# Designing a minibinder for a histidine phosphatase family protein

The target, a histidine phosphatase family protein from Bacteroidota: MKELTILRHAKSNRPYGVEDINRPLSAEGIERIKKVSHNKDDFFVDADVIISSPAKRALHTAMIMMSELDLPQEKLIIERNLYTFSGFNVIDFVYALRDHWNKVVIVGHNPAFIELINHFSDTGIDHLRTSGLAKISFDKDQWSEINKGQIILGQKINYH

The starting minibinder, 63 residues long: DDDDDDDAEVAATEAAIRSLWPLYKKAKKAGSPSFPLIFELLREKYIWLADNRPGSLNYLRRR

This is the structural model for those sequences.
């Protein structure tokens, strides 16, 4: 059994002259991820590993969540391949995950993450908000063998 | 032998992260002006591990 929790980084600022990878979280984003962490703690507390993009906004999001839930800092790693906006690249990353990790949280970016969710779920979504999250459960023992899984959305989606 | 020097640097970086995390949590709770510096130090250490720990990115894909 494999479980993938997908967390899009919290709302960020766009200050003049700051490179994309270094964009900070907004004050609103910081407060929202604190609330999401407590309201959706069951998405995170049993994770074997939490893997974040090196982007400032993604790492900060992960660290806020872990601090709010008092998760061991040893579970957090950076993976440069999660700094991608391509669903193809992040799908390939998930297939390559180590099989001793059964419950994985990844923290990263759209549109890569919405494409990832739609690839592994029969339930298509049009939108994944900042601090939005989903968990996909697979009845497989190896990440390389996963296909469509059972999805639980951790956000309220209001779409037309 | 060069691998032993790399292992020592990895261990030192992991120890730095362990030492910085309580400072991060305290600064965050207090709204301290030192928070941005502590966060950036942690980020630098995590990125360094991503680039330098044996079994880095390429080994995550070895299955």
């Amino acid at each position: 059994m494999k479980e993938l929790t997908i967390l899009r980084h919290a709302k960020s600022n766009r200050p003049y002259g700051v490179e994309d990878i270094n964009r900070p979280l907004s004050a609103e984003g910081i407060e929202r991820i604190k609330k999401v962490s407590h309201n959706k703690d069951d998405f995170f507390v049993d994770a074997d590993v939490i893997i974040s993009s090196p982007a400032k906004r993604a790492l900060h999001t992960a660290m806020i969540m872990m601090s709010e839930l008092d998760l061991p800092q040893e579970k957090l790693i950076i993976e440069r391949n999660l700094y991608t906006f391509s669903g193809f690249n992040v799908i390939d990353f998930v297939y390559a995950l180590r099989d001793h990790w059964n419950k994985v949280v990844i923290v990263g970016h759209n549109p890569a993450f919405i494409e990832l969710i739609n690839h592994f779920s029969d339930t298509g979504i049009d939108h994944l908000r900042t601090s939005g999250l989903a968990k996909i459960s697979f009845d497989k023992d190896q990440w390389s063998e996963i296909n469509k899984g059972q999805i639980i959305l951790g956000q309220k989606i209001n779409y037309h | 032998d060069d691998d032993d020097d790399d292992d020592a640097e990895v261990a030192a970086t992991e120890a730095a992260i362990r030492s910085l995390w309580p400072l991060y949590k305290k600064a965050k709770k207090a709204g301290s002006p030192s928070f941005p510096l502590i966060f950036e130090l942690l980020r630098e250490k995590y990125i360094w591990l991503a680039d330098n720990r044996p079994g880095s990115l390429n080994y995550l894909r070895r299955r």

Two binder helices cover a largely hydrophobic patch formed by the target's Leu59, His60, Met63, Leu76 and Ile78. Around it, the target's Lys56, Glu68, Asp70 and Arg80 form salt bridges with the binder. All structures and binding outcomes here are computed, not measured. Residues belong to the binder unless identified as the target's.

## 1. Lys25 to Asn, Tyr46 to Trp, Ala50 to Leu

How would these substitutions change the interaction with the target? They are predicted to weaken it greatly.

In the starting design, Lys25 pairs with the target's Asp70, Tyr46 rests on its Leu76 and Ile78, and Ala50 also meets that isoleucine. The candidate cannot be placed reliably. Losing a salt bridge while crowding the patch could be the cause.

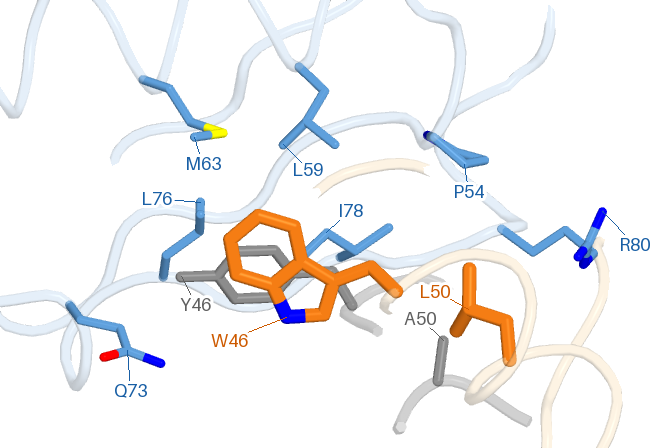
Tyr46 to Trp and Ala50 to Leu near the target's Leu76 and Ile78, with old side chains gray, new ones orange and target residues blue. The close-ups each come from a single predicted structure, whose polar contacts are dashed; the discussion ignores those that don't recur across predictions.

## 2. Arg63 to Gln

Does Arg63 to Gln give the target a stronger partner than the running best? No, a weaker one is predicted.

Neither side chain keeps a contact with the target from the binder's last position, so the contacts do not explain the decline.

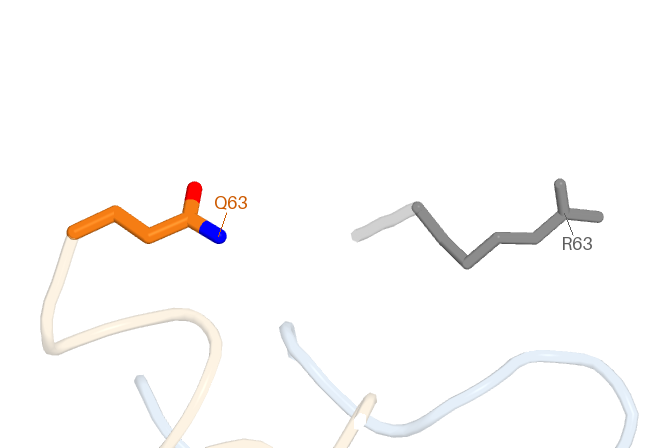
Arg63 to Gln, with the old binder overlaid on the new pose and no target residue nearby.

## 3. Arg61 to Phe

Might the Arg61 to Phe candidate bind more poorly? Yes, poorer binding is expected.

Arg61, in the binder's tail, only grazes the target's Asn81, Asp92 and Ala96, and phenylalanine finds no lasting partner. A loose attraction to the target's Asp92 may be lost, though the evidence is thin.

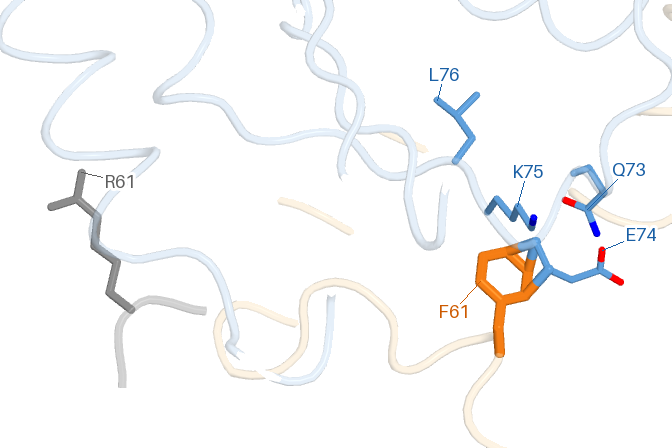
Arg61 to Phe near the target's Gln73 through Leu76, with the old binder overlaid on the new pose.

## 4. Leu57 to Gln

How does Leu57 to Gln look for binding? Unremarkable, with predicted binding about the same.

In the tail, Leu57 leans against the target's Glu79, whereas glutamine just brushes its Arg98. Tyr59 takes up the vacated contact, perhaps compensating. Leucine stays.

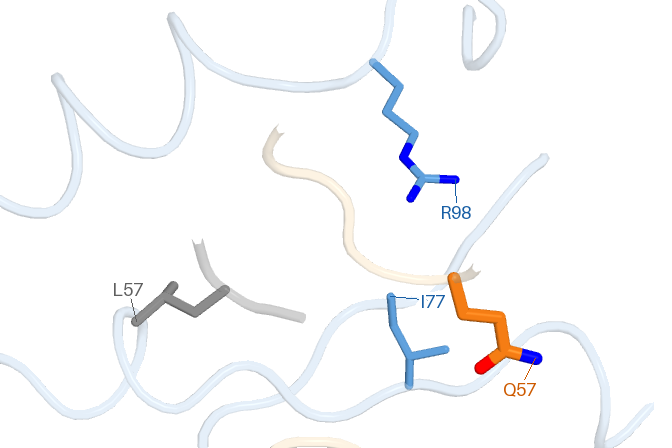
Leu57 to Gln near the target's Ile77 and Arg98, with the binders overlaid.

## 5. Lys45 to Leu, Leu60 to Ala, Arg61 to Asp

What would these substitutions do to the interaction? They would weaken it, according to the prediction.

Shortening Leu60 removes its contact with the target's Glu79, Asp61 loses arginine's faint contacts, and the binder shifts. Position 45, in the second helix, has no steady partner before or after. No single substitution can be blamed.

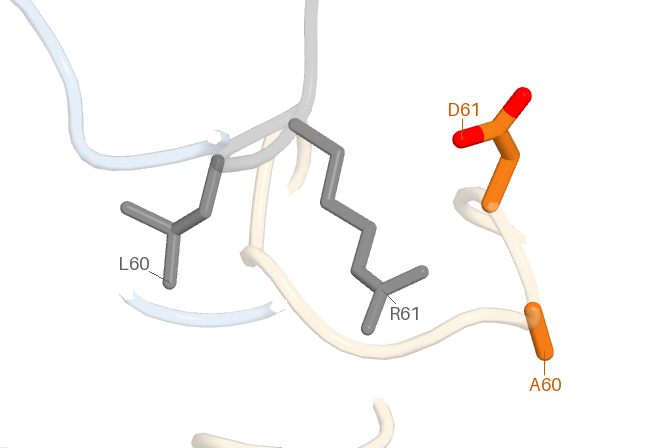
Leu60 to Ala and Arg61 to Asp, with the binders overlaid and no target residue nearby.

## 6. Asp4 to Glu

Would Asp4 to Glu make a stronger partner for the target? No, the modelled partner is weaker.

This substitution early in the first helix preserves the charge, and neither residue engages the target. Leu57 gains a contact with the target's Phe93, which leaves the decline unexplained.

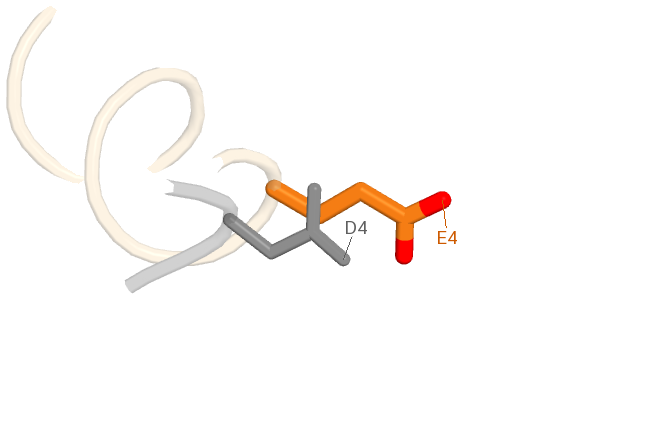
Asp4 to Glu, with no target residue close enough to draw.

## 7. Lys28 to Thr

Might Lys28 to Thr be expected to impair binding? No; the candidate is predicted to bind better.

Lys28, in the first helix, forms a salt bridge with the target's Glu68, while threonine makes no steady contact. The gain has no evident source in the contacts, although exposed salt bridges often barely repay the cost of displacing water and restraining a long side chain. This candidate replaces the starting design as the running best.

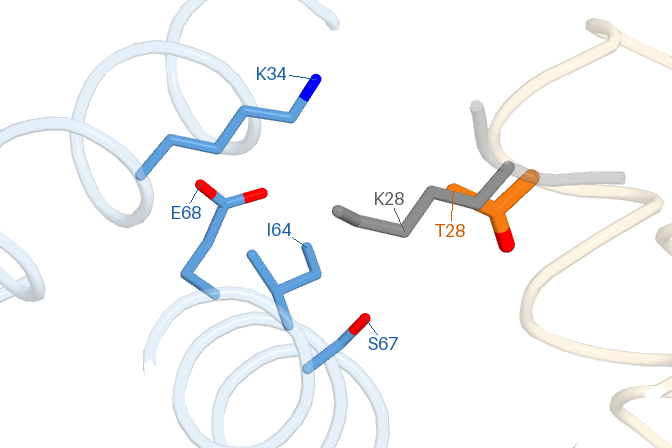
Lys28 to Thr beside the target's Lys34, Ile64, Ser67 and Glu68.

## 8. Arg18 to Trp, Arg43 to Asn, Gly55 to Ala

How does this combination look for binding? Very poor; computed binding deteriorates sharply.

Arg43, in the second helix, hydrogen-bonds to the target's Asn22 and the backbone of its Ile21 and Pro54, while lying against its Lys56 and Leu59. Arg18 and Gly55 only skim the target. No dependable binding arrangement emerges for the candidate. Asparagine is probably too short to replace arginine, but the other substitutions may contribute.

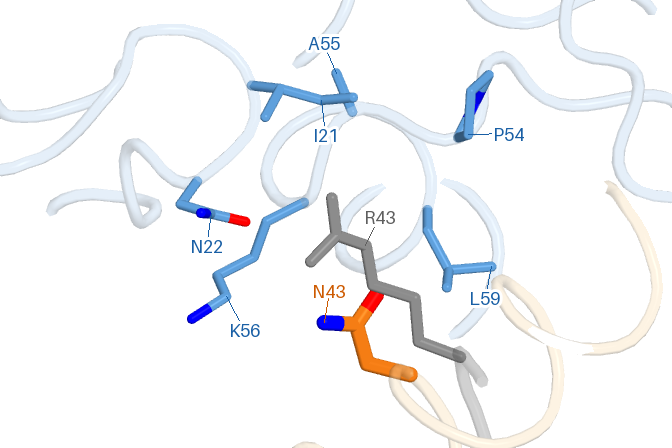
Arg43 to Asn among the target's Ile21, Asn22, Pro54, Lys56 and Leu59.

## 9. Phe39 to Gln, Tyr46 to Ile, Ile47 to Trp

How would these second-helix substitutions alter the interaction? They are expected to weaken it severely.

Phe39 contacts the target's Lys56, Leu59, His60 and Met63, Tyr46 covers its Leu76 and Ile78, and Ile47 meets its Pro54 and Ile78. The candidate's placement is uncertain. Removing two aromatic rings and adding bulk elsewhere plausibly spoils the hydrophobic fit.

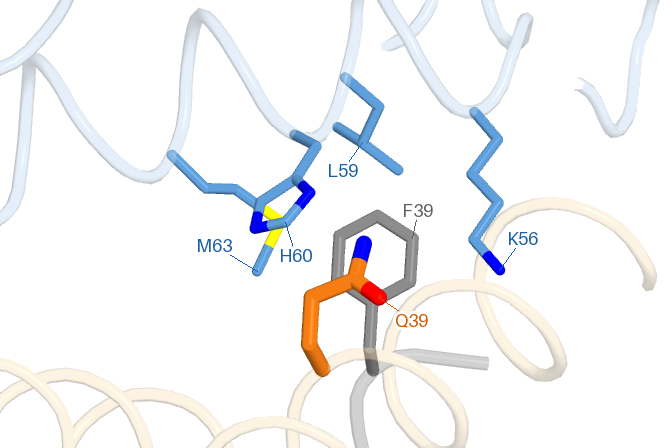
Phe39 to Gln facing the target's Lys56, Leu59, His60 and Met63.

## 10. Arg18 to Lys, Asp51 to Gly, Asn58 to Asp

Do these substitutions give the target a stronger partner? No, a far weaker one is predicted.

Gly51 gives up aspartate's salt bridge with the target's Arg80. In the tail, Asp58 newly touches that arginine and hydrogen-bonds to its backbone, but brings negative charge close to the target's Glu79. Position 18 still grazes the target's Gln73. Lost attraction and added repulsion may both matter.

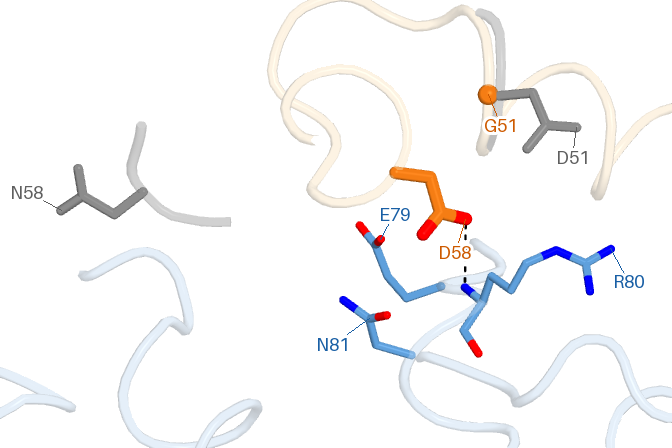
Asn58 to Asp and Asp51 to Gly near the target's Glu79 and Arg80, with the binders overlaid.

## 11. Tyr24 to His, Phe35 to Met, Glu40 to Asp

Might this candidate bind the target more poorly? No; better binding is expected.

His24 keeps tyrosine's contact with the target's Met63 and adds a hydrogen bond to its Ser67. Where Phe35 meets only the target's His60, flexible Met35 also reaches its Ile30 and Ile64. Asp40 preserves the salt bridge with the target's Lys56.

The binder shifts: Thr28 gains a backbone hydrogen bond with the target's Lys34 and contact with its Ile64, while Ala50 leaves its Ile78. Broader hydrophobic coverage may explain the gain. All three substitutions enter the running best.

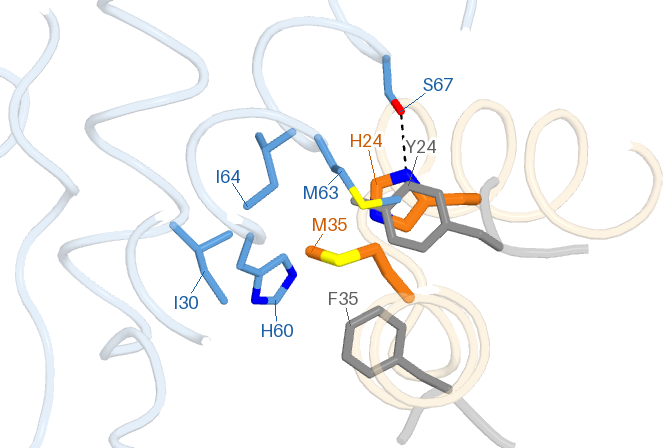
Tyr24 to His and Phe35 to Met against the target's Ile30, His60, Met63, Ile64 and Ser67.

## 12. Met35 to Tyr

How does Met35 to Tyr look for binding? Poor; predicted binding falls steeply.

Tyrosine touches and hydrogen-bonds to the target's His60 but loses methionine's contacts with its Ile30 and Ile64. A rigid ring with a polar tip seems ill suited to these nonpolar neighbors.

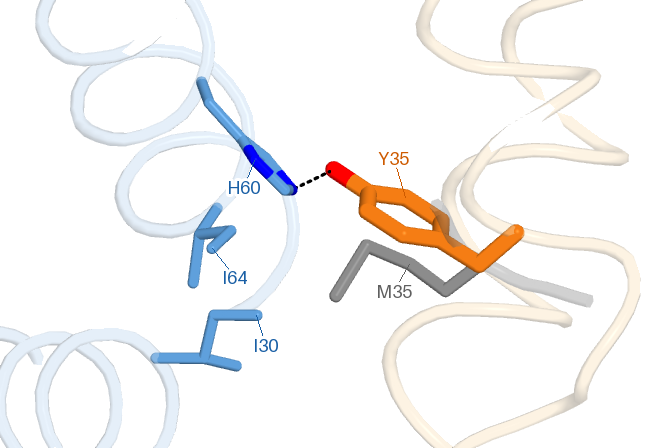
Met35 to Tyr beside the target's Ile30, His60 and Ile64.

## 13. His24 to Phe

How would His24 to Phe change the interaction? It is predicted to strengthen it.

Phenylalanine gives up the hydrogen bond to the target's Ser67 but spreads from the first helix across its His60, Met63, Ile64 and Ser67. Tyr46 also reaches the target's Met63, while Lys25 and Lys29 lose some packing at the edge. A wholly nonpolar ring appears to suit this surface, and Phe24 joins the running best.

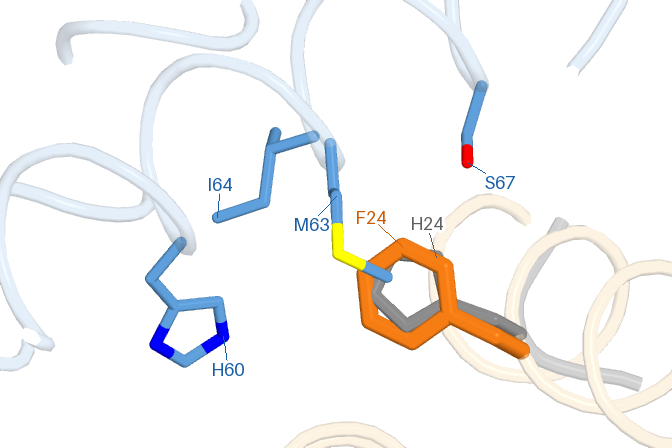
His24 to Phe against the target's His60, Met63, Ile64 and Ser67.

## 14. Tyr46 to Phe

Does Tyr46 to Phe offer the target a stronger partner than the running best? No, a roughly equivalent one is predicted.

Both rings rest on the target's Met63, Leu76 and Ile78, suggesting that the hydroxyl adds little. Tyrosine stays.

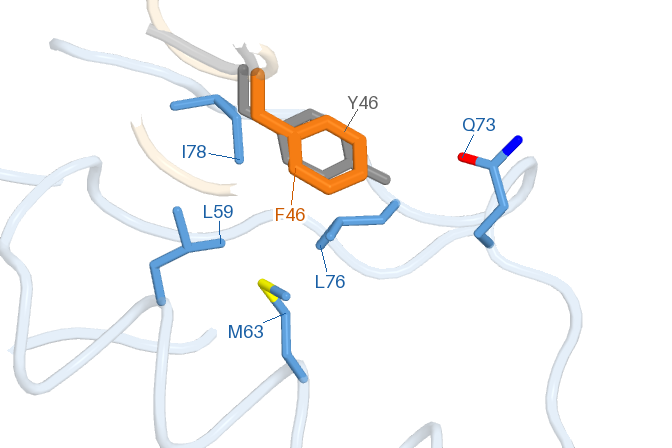
Tyr46 to Phe against the target's Met63, Leu76 and Ile78.

## 15. Met35 to Tyr alongside Phe24

With Phe24 in place, might Met35 to Tyr make binding poorer? Yes, much poorer binding is expected.

Met35 touches the target's Ile30 and His60, whereas tyrosine now holds no steady contact. Thr28 also loses the target's Ile64, and Lys29 its salt bridge with the target's Asp70. New contacts from Tyr46 and Leu57 apparently cannot compensate, and methionine stays.

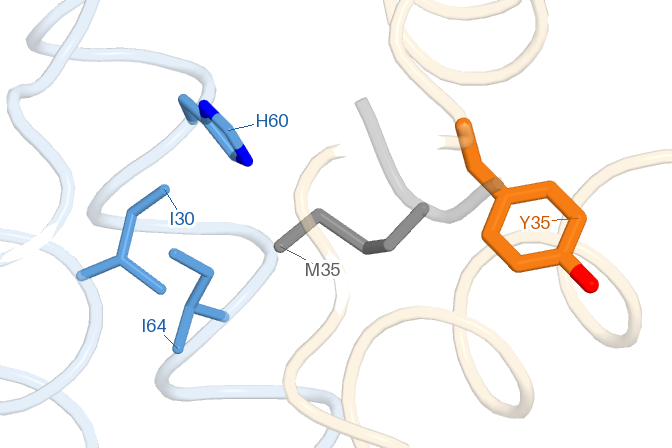
Met35 to Tyr near the target's Ile30, His60 and Ile64.

## 16. Asp6 to Leu, Tyr46 to Phe, Asn58 to Thr

How do these substitutions look for binding? Unremarkable, with modelled binding essentially unchanged.

Phe46 again preserves tyrosine's contacts, position 6 remains unengaged, and Thr58 only brushes the target's Glu74 and Ile77. Lys29 gains a contact with the target's Glu68, without evident benefit. None of the substitutions is kept.

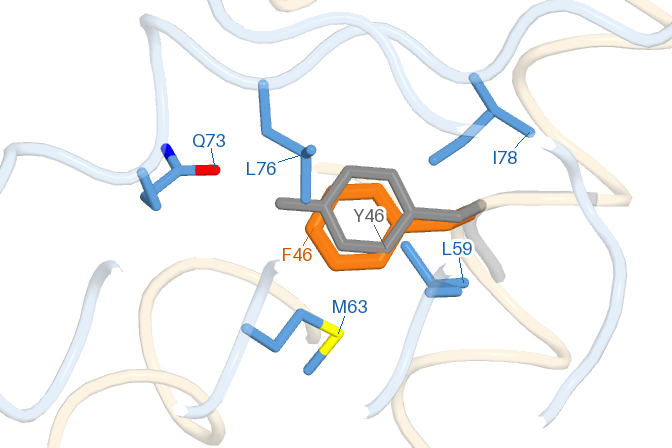
Tyr46 to Phe beside the target's Met63, Leu76 and Ile78.

## 17. Ser56 to Gly

How would Ser56 to Gly affect the interaction? The prediction is that it likely wouldn't change it.

Neither residue engages the target from this loop position, and any added flexibility seems harmless. Serine stays.

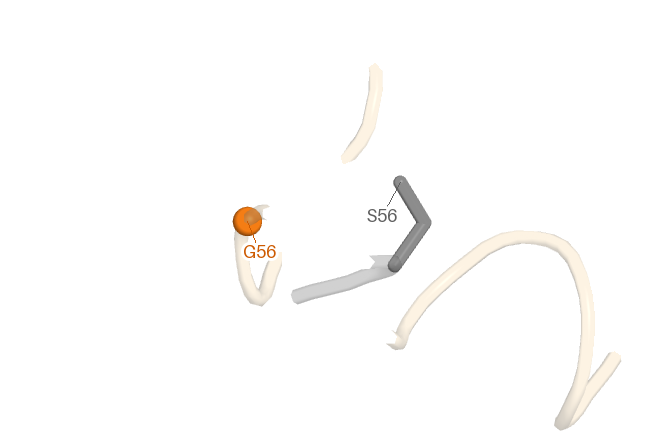
Ser56 to Gly, with the binders overlaid and no target residue nearby.

## What this target wants from a binder

The best design overall is candidate 13: DDDDDDDAEVAATEAAIRSLWPLFKKATKAGSPSMPLIFDLLREKYIWLADNRPGSLNYLRRR

It carries Tyr24 to Phe, Lys28 to Thr, Phe35 to Met and Glu40 to Asp. Its interface is modelled with confidence, and it is predicted to bind far better than the starting design.

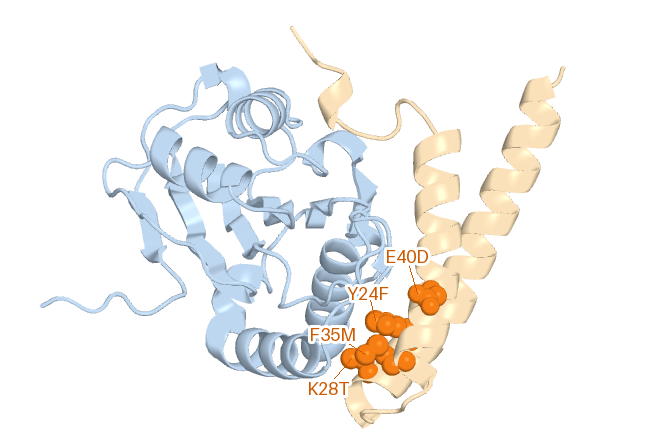
The final complex, with the target pale blue, the binder pale orange and side chains that differ from the start as orange spheres.

The predictions favor an aromatic cluster around the target's Met63, built from Trp21, Phe24, Phe39 and either tyrosine or phenylalanine at 46. Beside it they favor flexible, nonpolar methionine at 35, reaching the target's Ile30 and His60, and threonine over lysine at 28.

The favored design surrounds this core with polar contacts. Arg43 reaches the target's Ile21, Asn22 and Pro54, Asp40 pairs with its Lys56, Asp51 with its Arg80, and Lys25 and Lys29 with its Asp70.

The clearest thing to avoid is tyrosine at 35. The predictions also disfavor combinations that shorten Arg43, strip the rings from 39 and 46, enlarge 46 and 50, or remove Asp51 while placing an acid near the target's Glu79, although those effects are not isolated. Substitutions confined to the binder's ends bring no predicted gain, and several do harm.